# A nanobody against the small subunit of exodeoxyribonuclease 7

A lone tyrosine, set on a helix among polar and aliphatic neighbors, was the only aromatic residue in this site on the exodeoxyribonuclease 7 small subunit from Eubacteriales. All structures and binding changes described here were predicted by computation, and none was observed experimentally.

Target sequence: MSKSVKIEKSFEEAIAELEQIVVKLEKGEATLEESITSFQQGIELSRYCAAKLDEAEKKITMLIQDEEGNLQEKDFNM

Starting nanobody: QVQLVESGGGVVQPGRSLRLSCAASGSSGVIEAMGWYRQAPGKQRELVASISTVTDDTNYADSVKGRFTISRDNSKNTMYLQMNSLKPEDTAVYYCYAEVYDTDDYGSGDLYAYWGQGTQVTVSS

Modelled complex:
């Protein structure tokens, strides 16, 4: 039975893959179908990168909100 | 969700060939990469071969270079591993593997690894 496991790709790795997609599209050697697939991959990877940034922003916001009640730098080892 | 179904394993003599197949099915995001891993008894699972759906670049473990070939058909949802010049040390369970980008309705994307159930390959006299 197939199982899915959420995996992490670093922001740097994701950006490098996005660059590879852009290079492929700029060369124009792919068929129309291949180009559409590559564009879709680029959109999904861009969304992945955006999600990683949003997660970081939310984590910072939670730390600030905890400080309004009891936030201290002692747990700031992220 | 993506389901991966392997086939083509078996028992063969050294020096012979086998062809493994992996069919991917289900409605899911965009498959970014596919590949094969193997695990021999008492050993860690190791990458055998992979192929990017972005670049079509392939990667092989040093132990199989020149003997194994990974490929995809025109649908990109089925891949193959041609295993030539098999050796006893190739004996293992071979797992199909895929990396799939899946985005929910809010635009938040996650990356998932999917694994097949595995197919046994045994190389012995």

Residues are numbered sequentially along each chain, without an antibody numbering scheme. The tyrosine, Y48, lay in the helical part of the target's site, while its N-terminal strand paired with the binder's CDR3 and adjoining framework. Each round mutated the parent, the best design so far, and was compared with it.

## The helix from Q40 to Y48

In round 1, with V30T in place, the target was predicted to be engaged about as well as by the parent. Threonine, similar in shape to valine, rested against target Q41 just as this CDR1 residue had before, while binder Y101 lost its contact with target E44. The parent was retained.

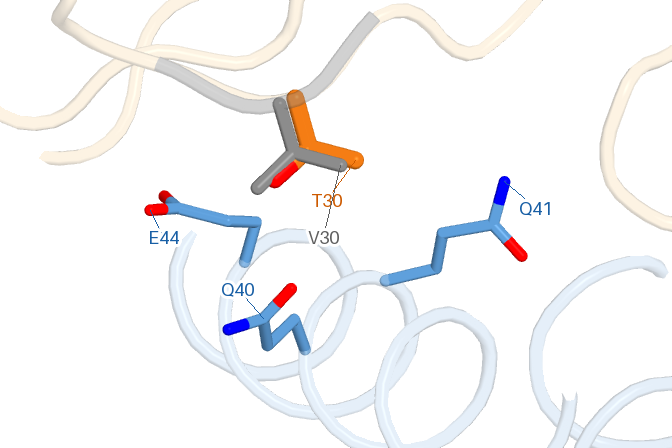
V30T near target Q40, Q41 and E44, with the old side chain gray, the new one orange and target residues blue. The close-ups each come from a single predicted structure, whose polar contacts are dashed; the description keeps to bonds found in a majority of the models.

In round 2, Y101N was predicted to weaken binding. This CDR3 tyrosine had lain against target E44, L45 and Y48, and the variant could not be placed reliably. Asparagine was probably too small and polar to cover that surface.

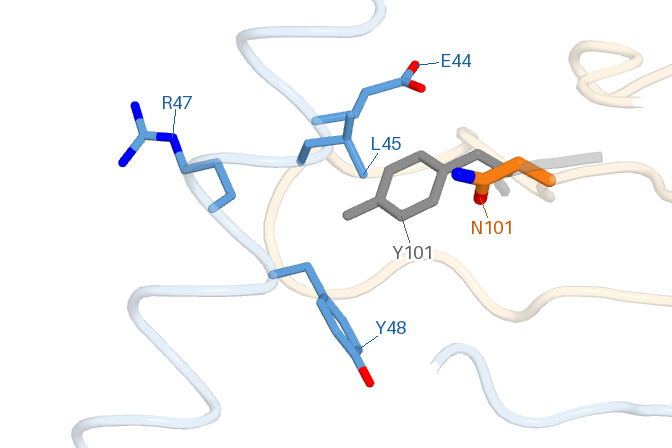
Y101N beside target E44, L45, R47 and Y48.

When V30R was introduced in round 3, the computed verdict was impairment. Valine had touched target Q41, but arginine gave no dependable model of the complex. Its long, charged side chain may have been hard to accommodate so close to the helix.

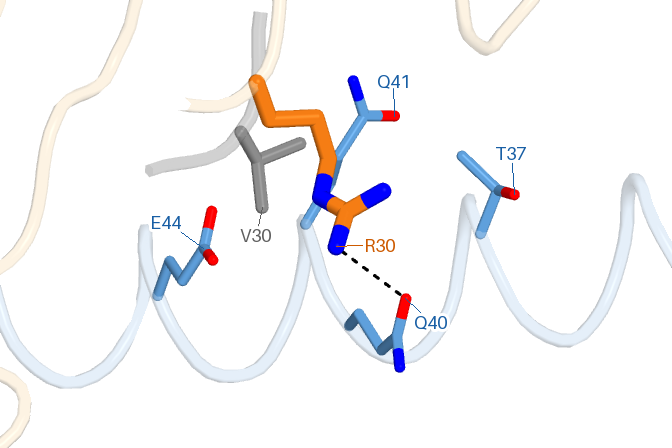
V30R near target T37, Q40, Q41 and E44.

Predicted engagement by the Y101G variant waned in round 4, and its placement was uncertain. Glycine removed the ring altogether, presumably leaving nothing to cover target L45 and Y48.

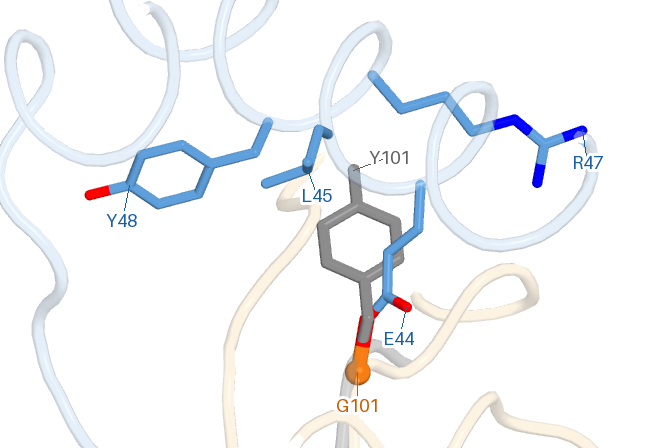
Y101G beside target E44, L45, R47 and Y48.

With Y101P in round 5, modelled binding was again poorer than the parent's, with no trustworthy arrangement of the chains. Proline lacked the tyrosine's reach and may also have constrained the loop. The starting design remained the parent.

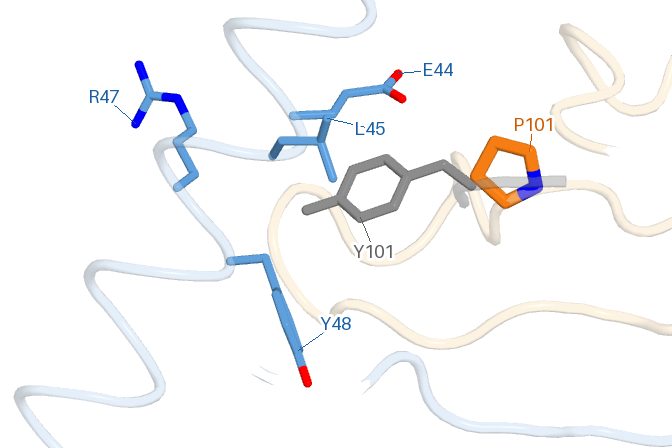
Y101P beside target E44, L45, R47 and Y48.

## Around E17 and the N-terminal strand

In round 6, the computation indicated that E32N strengthened binding. The CDR1 glutamate had formed a salt bridge with target K9 but also sat near the like-charged E17. Asparagine gave up the bridge and hydrogen-bonded to E17, suggesting that relief from repulsion outweighed the loss. E32N was carried forward.

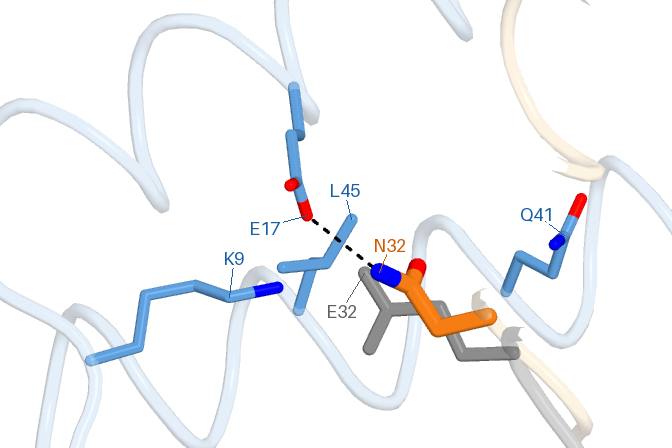
E32N among target K9, E17, Q41 and L45.

When T53D + L111E + Y112L was introduced in round 7, the forecast was severe impairment, and no reliable complex emerged. In CDR2, T53 had hydrogen-bonded to target K24 and Q41. In CDR3, L111 had paired its backbone with target I7 and nestled against I7, K9 and Y48, while Y112 lay along K6. A carboxylate in the leucine's largely nonpolar setting was a plausible liability, but the mutations were not tested separately.

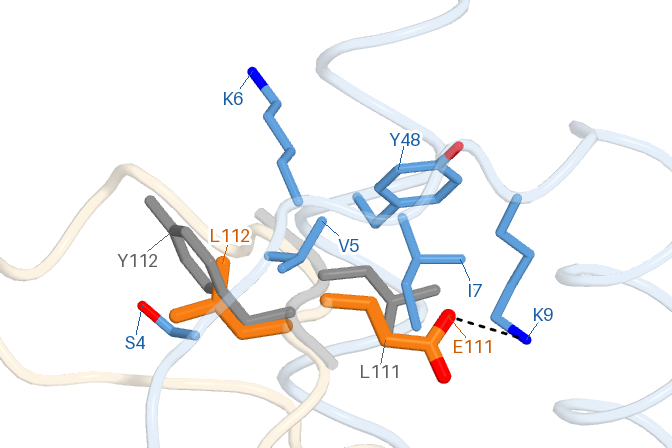
L111E and Y112L near target S4, V5, K6, I7, K9 and Y48.

## The patch at Q20 and I21

Computed engagement by the V54M variant declined in round 8. This CDR2 valine had rested on target Q20 and I21, whereas methionine left the binding geometry unresolved. A flexible, unbranched side chain may have fitted the patch less well.

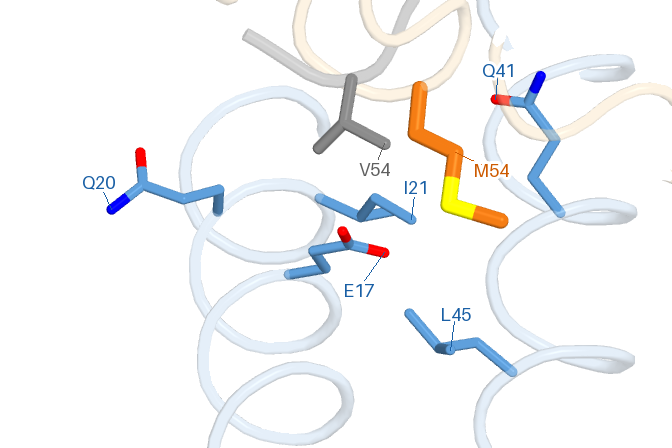
V54M near target E17, Q20, I21, Q41 and L45.

With V54I in round 9, the target was predicted to be held better than by the parent. Isoleucine kept the contacts with target Q20 and I21, reached E17 and made a backbone hydrogen bond to K24. Adding one carbon while preserving valine's branching apparently suited the surface. The gain came although binder N32 lost its bond to E17, V30 lost touch with E44, and binder K76 and D102 approached like charges. V54I joined the parent.

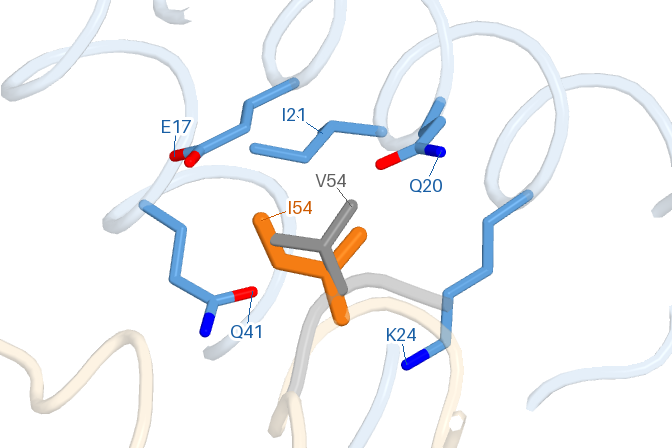
V54I near target E17, Q20, I21, K24 and Q41.

## CDR1 beside Q41

In round 10, V30T was predicted to strengthen binding and was kept. Valine now touched target Q40 and Q41, and threonine extended this to E44, although binder I54 drew away from E17. A small polar residue plausibly suited these polar neighbors. Since the same mutation had been neutral in round 1, its value seemed to depend on the intervening changes.

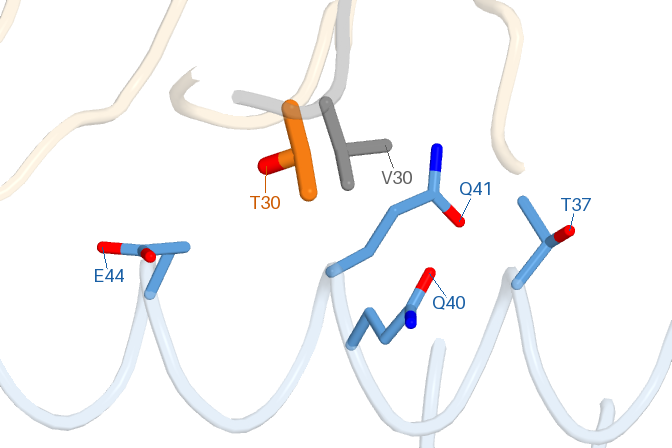
V30T near target T37, Q40, Q41 and E44.

On introducing N32Y in round 11, the modelled result was weaker binding. Asparagine had only grazed target E17, Q41 and L45. Tyrosine pressed against Q41 and L45 and hydrogen-bonded to E44 and the Q41 backbone. However, binder Y101 lost its L45 contact and a hydrogen bond it had acquired to E17, so the new ring may have competed with the existing one. N32 stayed.

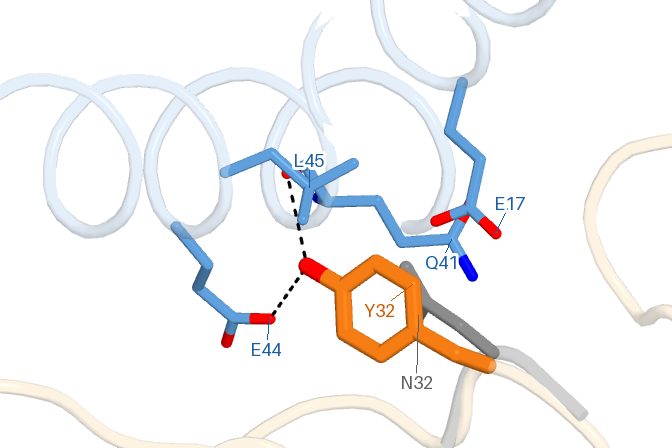
N32Y among target E17, Q41, E44 and L45.

## CDR3 across strand and helix

Predicted engagement by the D102E + Y106D + Y114Q variant intensified in round 12, and all three CDR3 mutations were carried forward. Y114 had simply leaned on target S4. Glutamine kept that contact and hydrogen-bonded to S2, S4 and the K3 backbone, a natural match for an amide. Binder D102 had been close to the like-charged target E44, which E102 scarcely touched, and position 106 made no lasting contact in either form. Nearby, binder Q3 gained a hydrogen bond to target S2. No mutation could be credited individually.

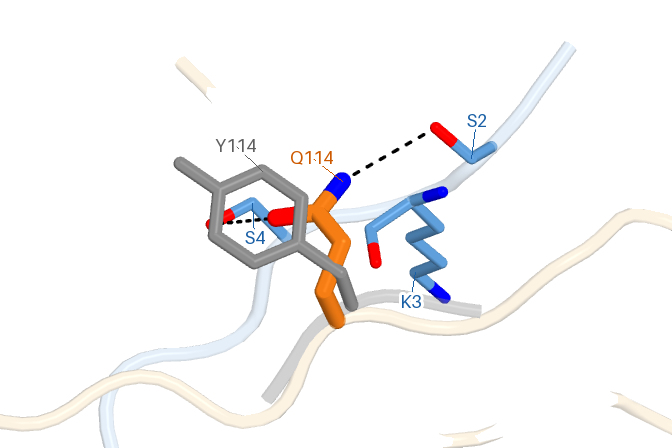
Y114Q beside target S2, K3 and S4.

With Y101W in round 13, the target was predicted to be engaged far worse than by the parent. Tryptophan still covered target E44, L45 and Y48 but lost the tyrosine's hydrogen bonds to K9 and E17. Binder Q3 and L4 also lost theirs to target S2. Together with the smaller substitutions, this suggested that both tyrosine's ring size and its hydroxyl mattered.

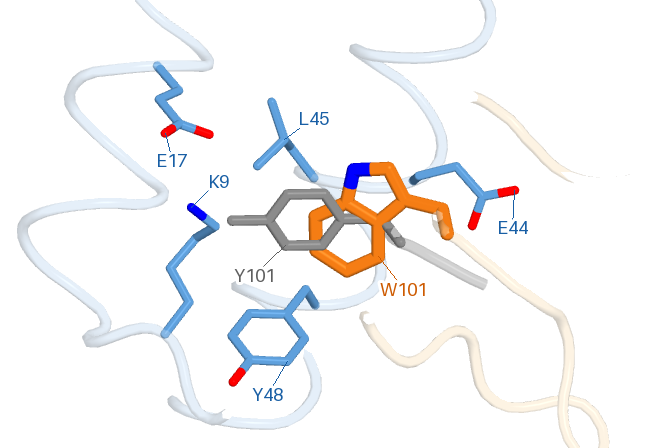
Y101W among target K9, E17, E44, L45 and Y48.

In round 14, N32L + E99K + Q114Y was computed to weaken binding greatly, leaving no credible docking arrangement. Binder N32 had made only glancing contacts, but E99 had formed a salt bridge with target K9, despite lying near E17, and Q114 had bonded to the N-terminal segment. Lysine may have repelled K9, and tyrosine lacked the glutamine's amide, though the effects could not be separated.

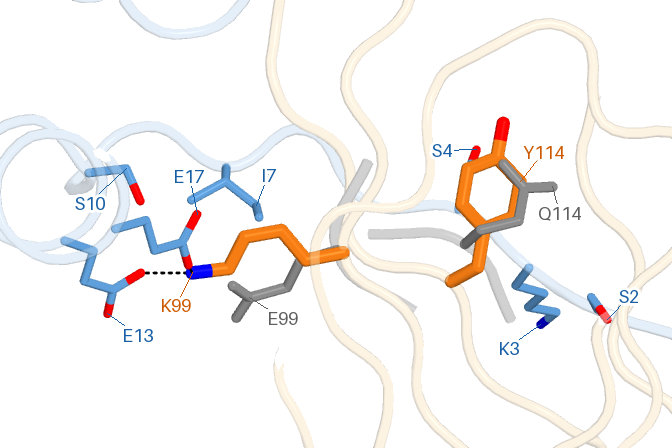
Q114Y and E99K near target S2, K3, S4, I7, E13 and E17.

When G109Y was introduced in round 15, the prediction was a large impairment. This CDR3 glycine had barely brushed target R47, Y48 and A51. Tyrosine lay against R47 and Y48 and hydrogen-bonded to E44, but binder Q3 and L4 lost their bonds to target S2. Added bulk may have shifted the binder or disturbed a loop shape that required glycine.

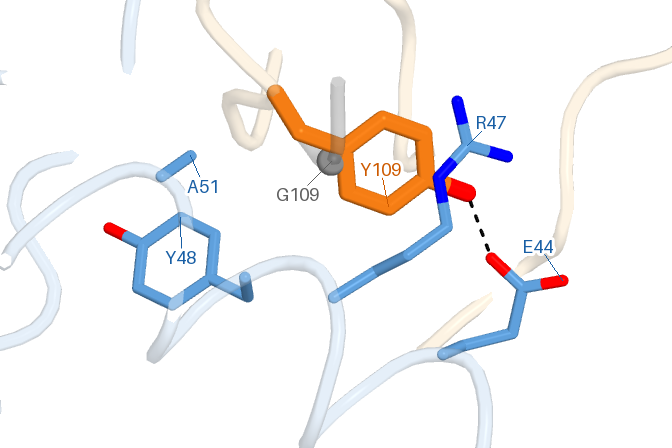
G109Y near target E44, R47, Y48 and A51.

Modelled engagement by the G109M variant fell in round 16. Methionine filled out glycine's faint contact, reaching target E44, R47 and Y48, but binder Q3 lost its bond to S2 and E99 its salt bridge to K9. As with tyrosine, local gains seemed to come at a cost elsewhere, and G109 was retained.

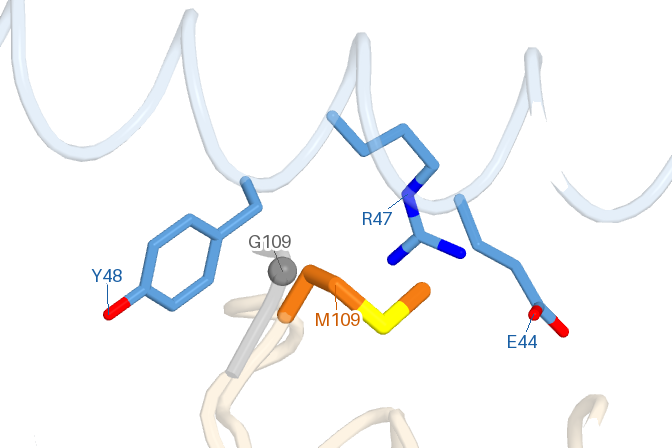
G109M near target E44, R47 and Y48.

## The whole interface

The best design came from round 12 and carried V30T + E32N + V54I + D102E + Y106D + Y114Q. It was predicted to bind far better than the starting nanobody, with moderate confidence in the modelled interface.

Final nanobody: QVQLVESGGGVVQPGRSLRLSCAASGSSGTINAMGWYRQAPGKQRELVASISTITDDTNYADSVKGRFTISRDNSKNTMYLQMNSLKPEDTAVYYCYAEVYETDDDGSGDLYAQWGQGTQVTVSS

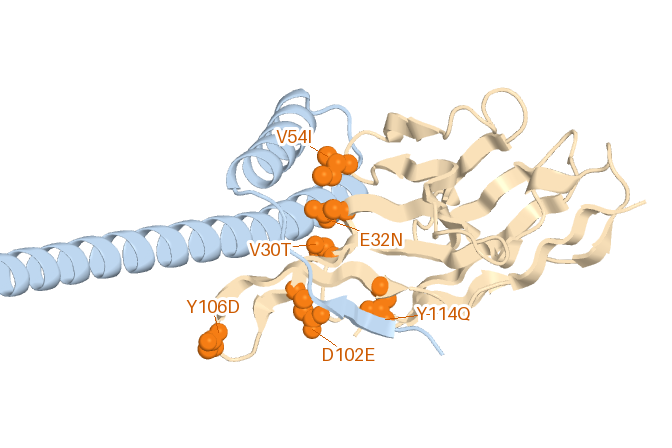
The final complex, with the target pale blue, the binder pale orange and side chains that differ from the start as orange spheres.

The predictions favored a binder that paired the backbones of L111, A113 and W115 with target I7, V5 and K3, and placed tyrosine at 101 to cover L45 and Y48 while hydrogen-bonding to K9 and E17. They preferred branched, nonpolar isoleucine at 54 against target Q20 and I21, small neutral asparagine at 32 near E17 and, in the improved background, threonine at 30 beside Q41. Leucine at 111, glutamate at 99 and glutamine at 114 suited their surroundings, but were tested only in combinations.

The models disfavored every replacement tried for Y101, an acid at 32, methionine at 54, and bulky side chains at 30, 32 or 109, even where these added contacts.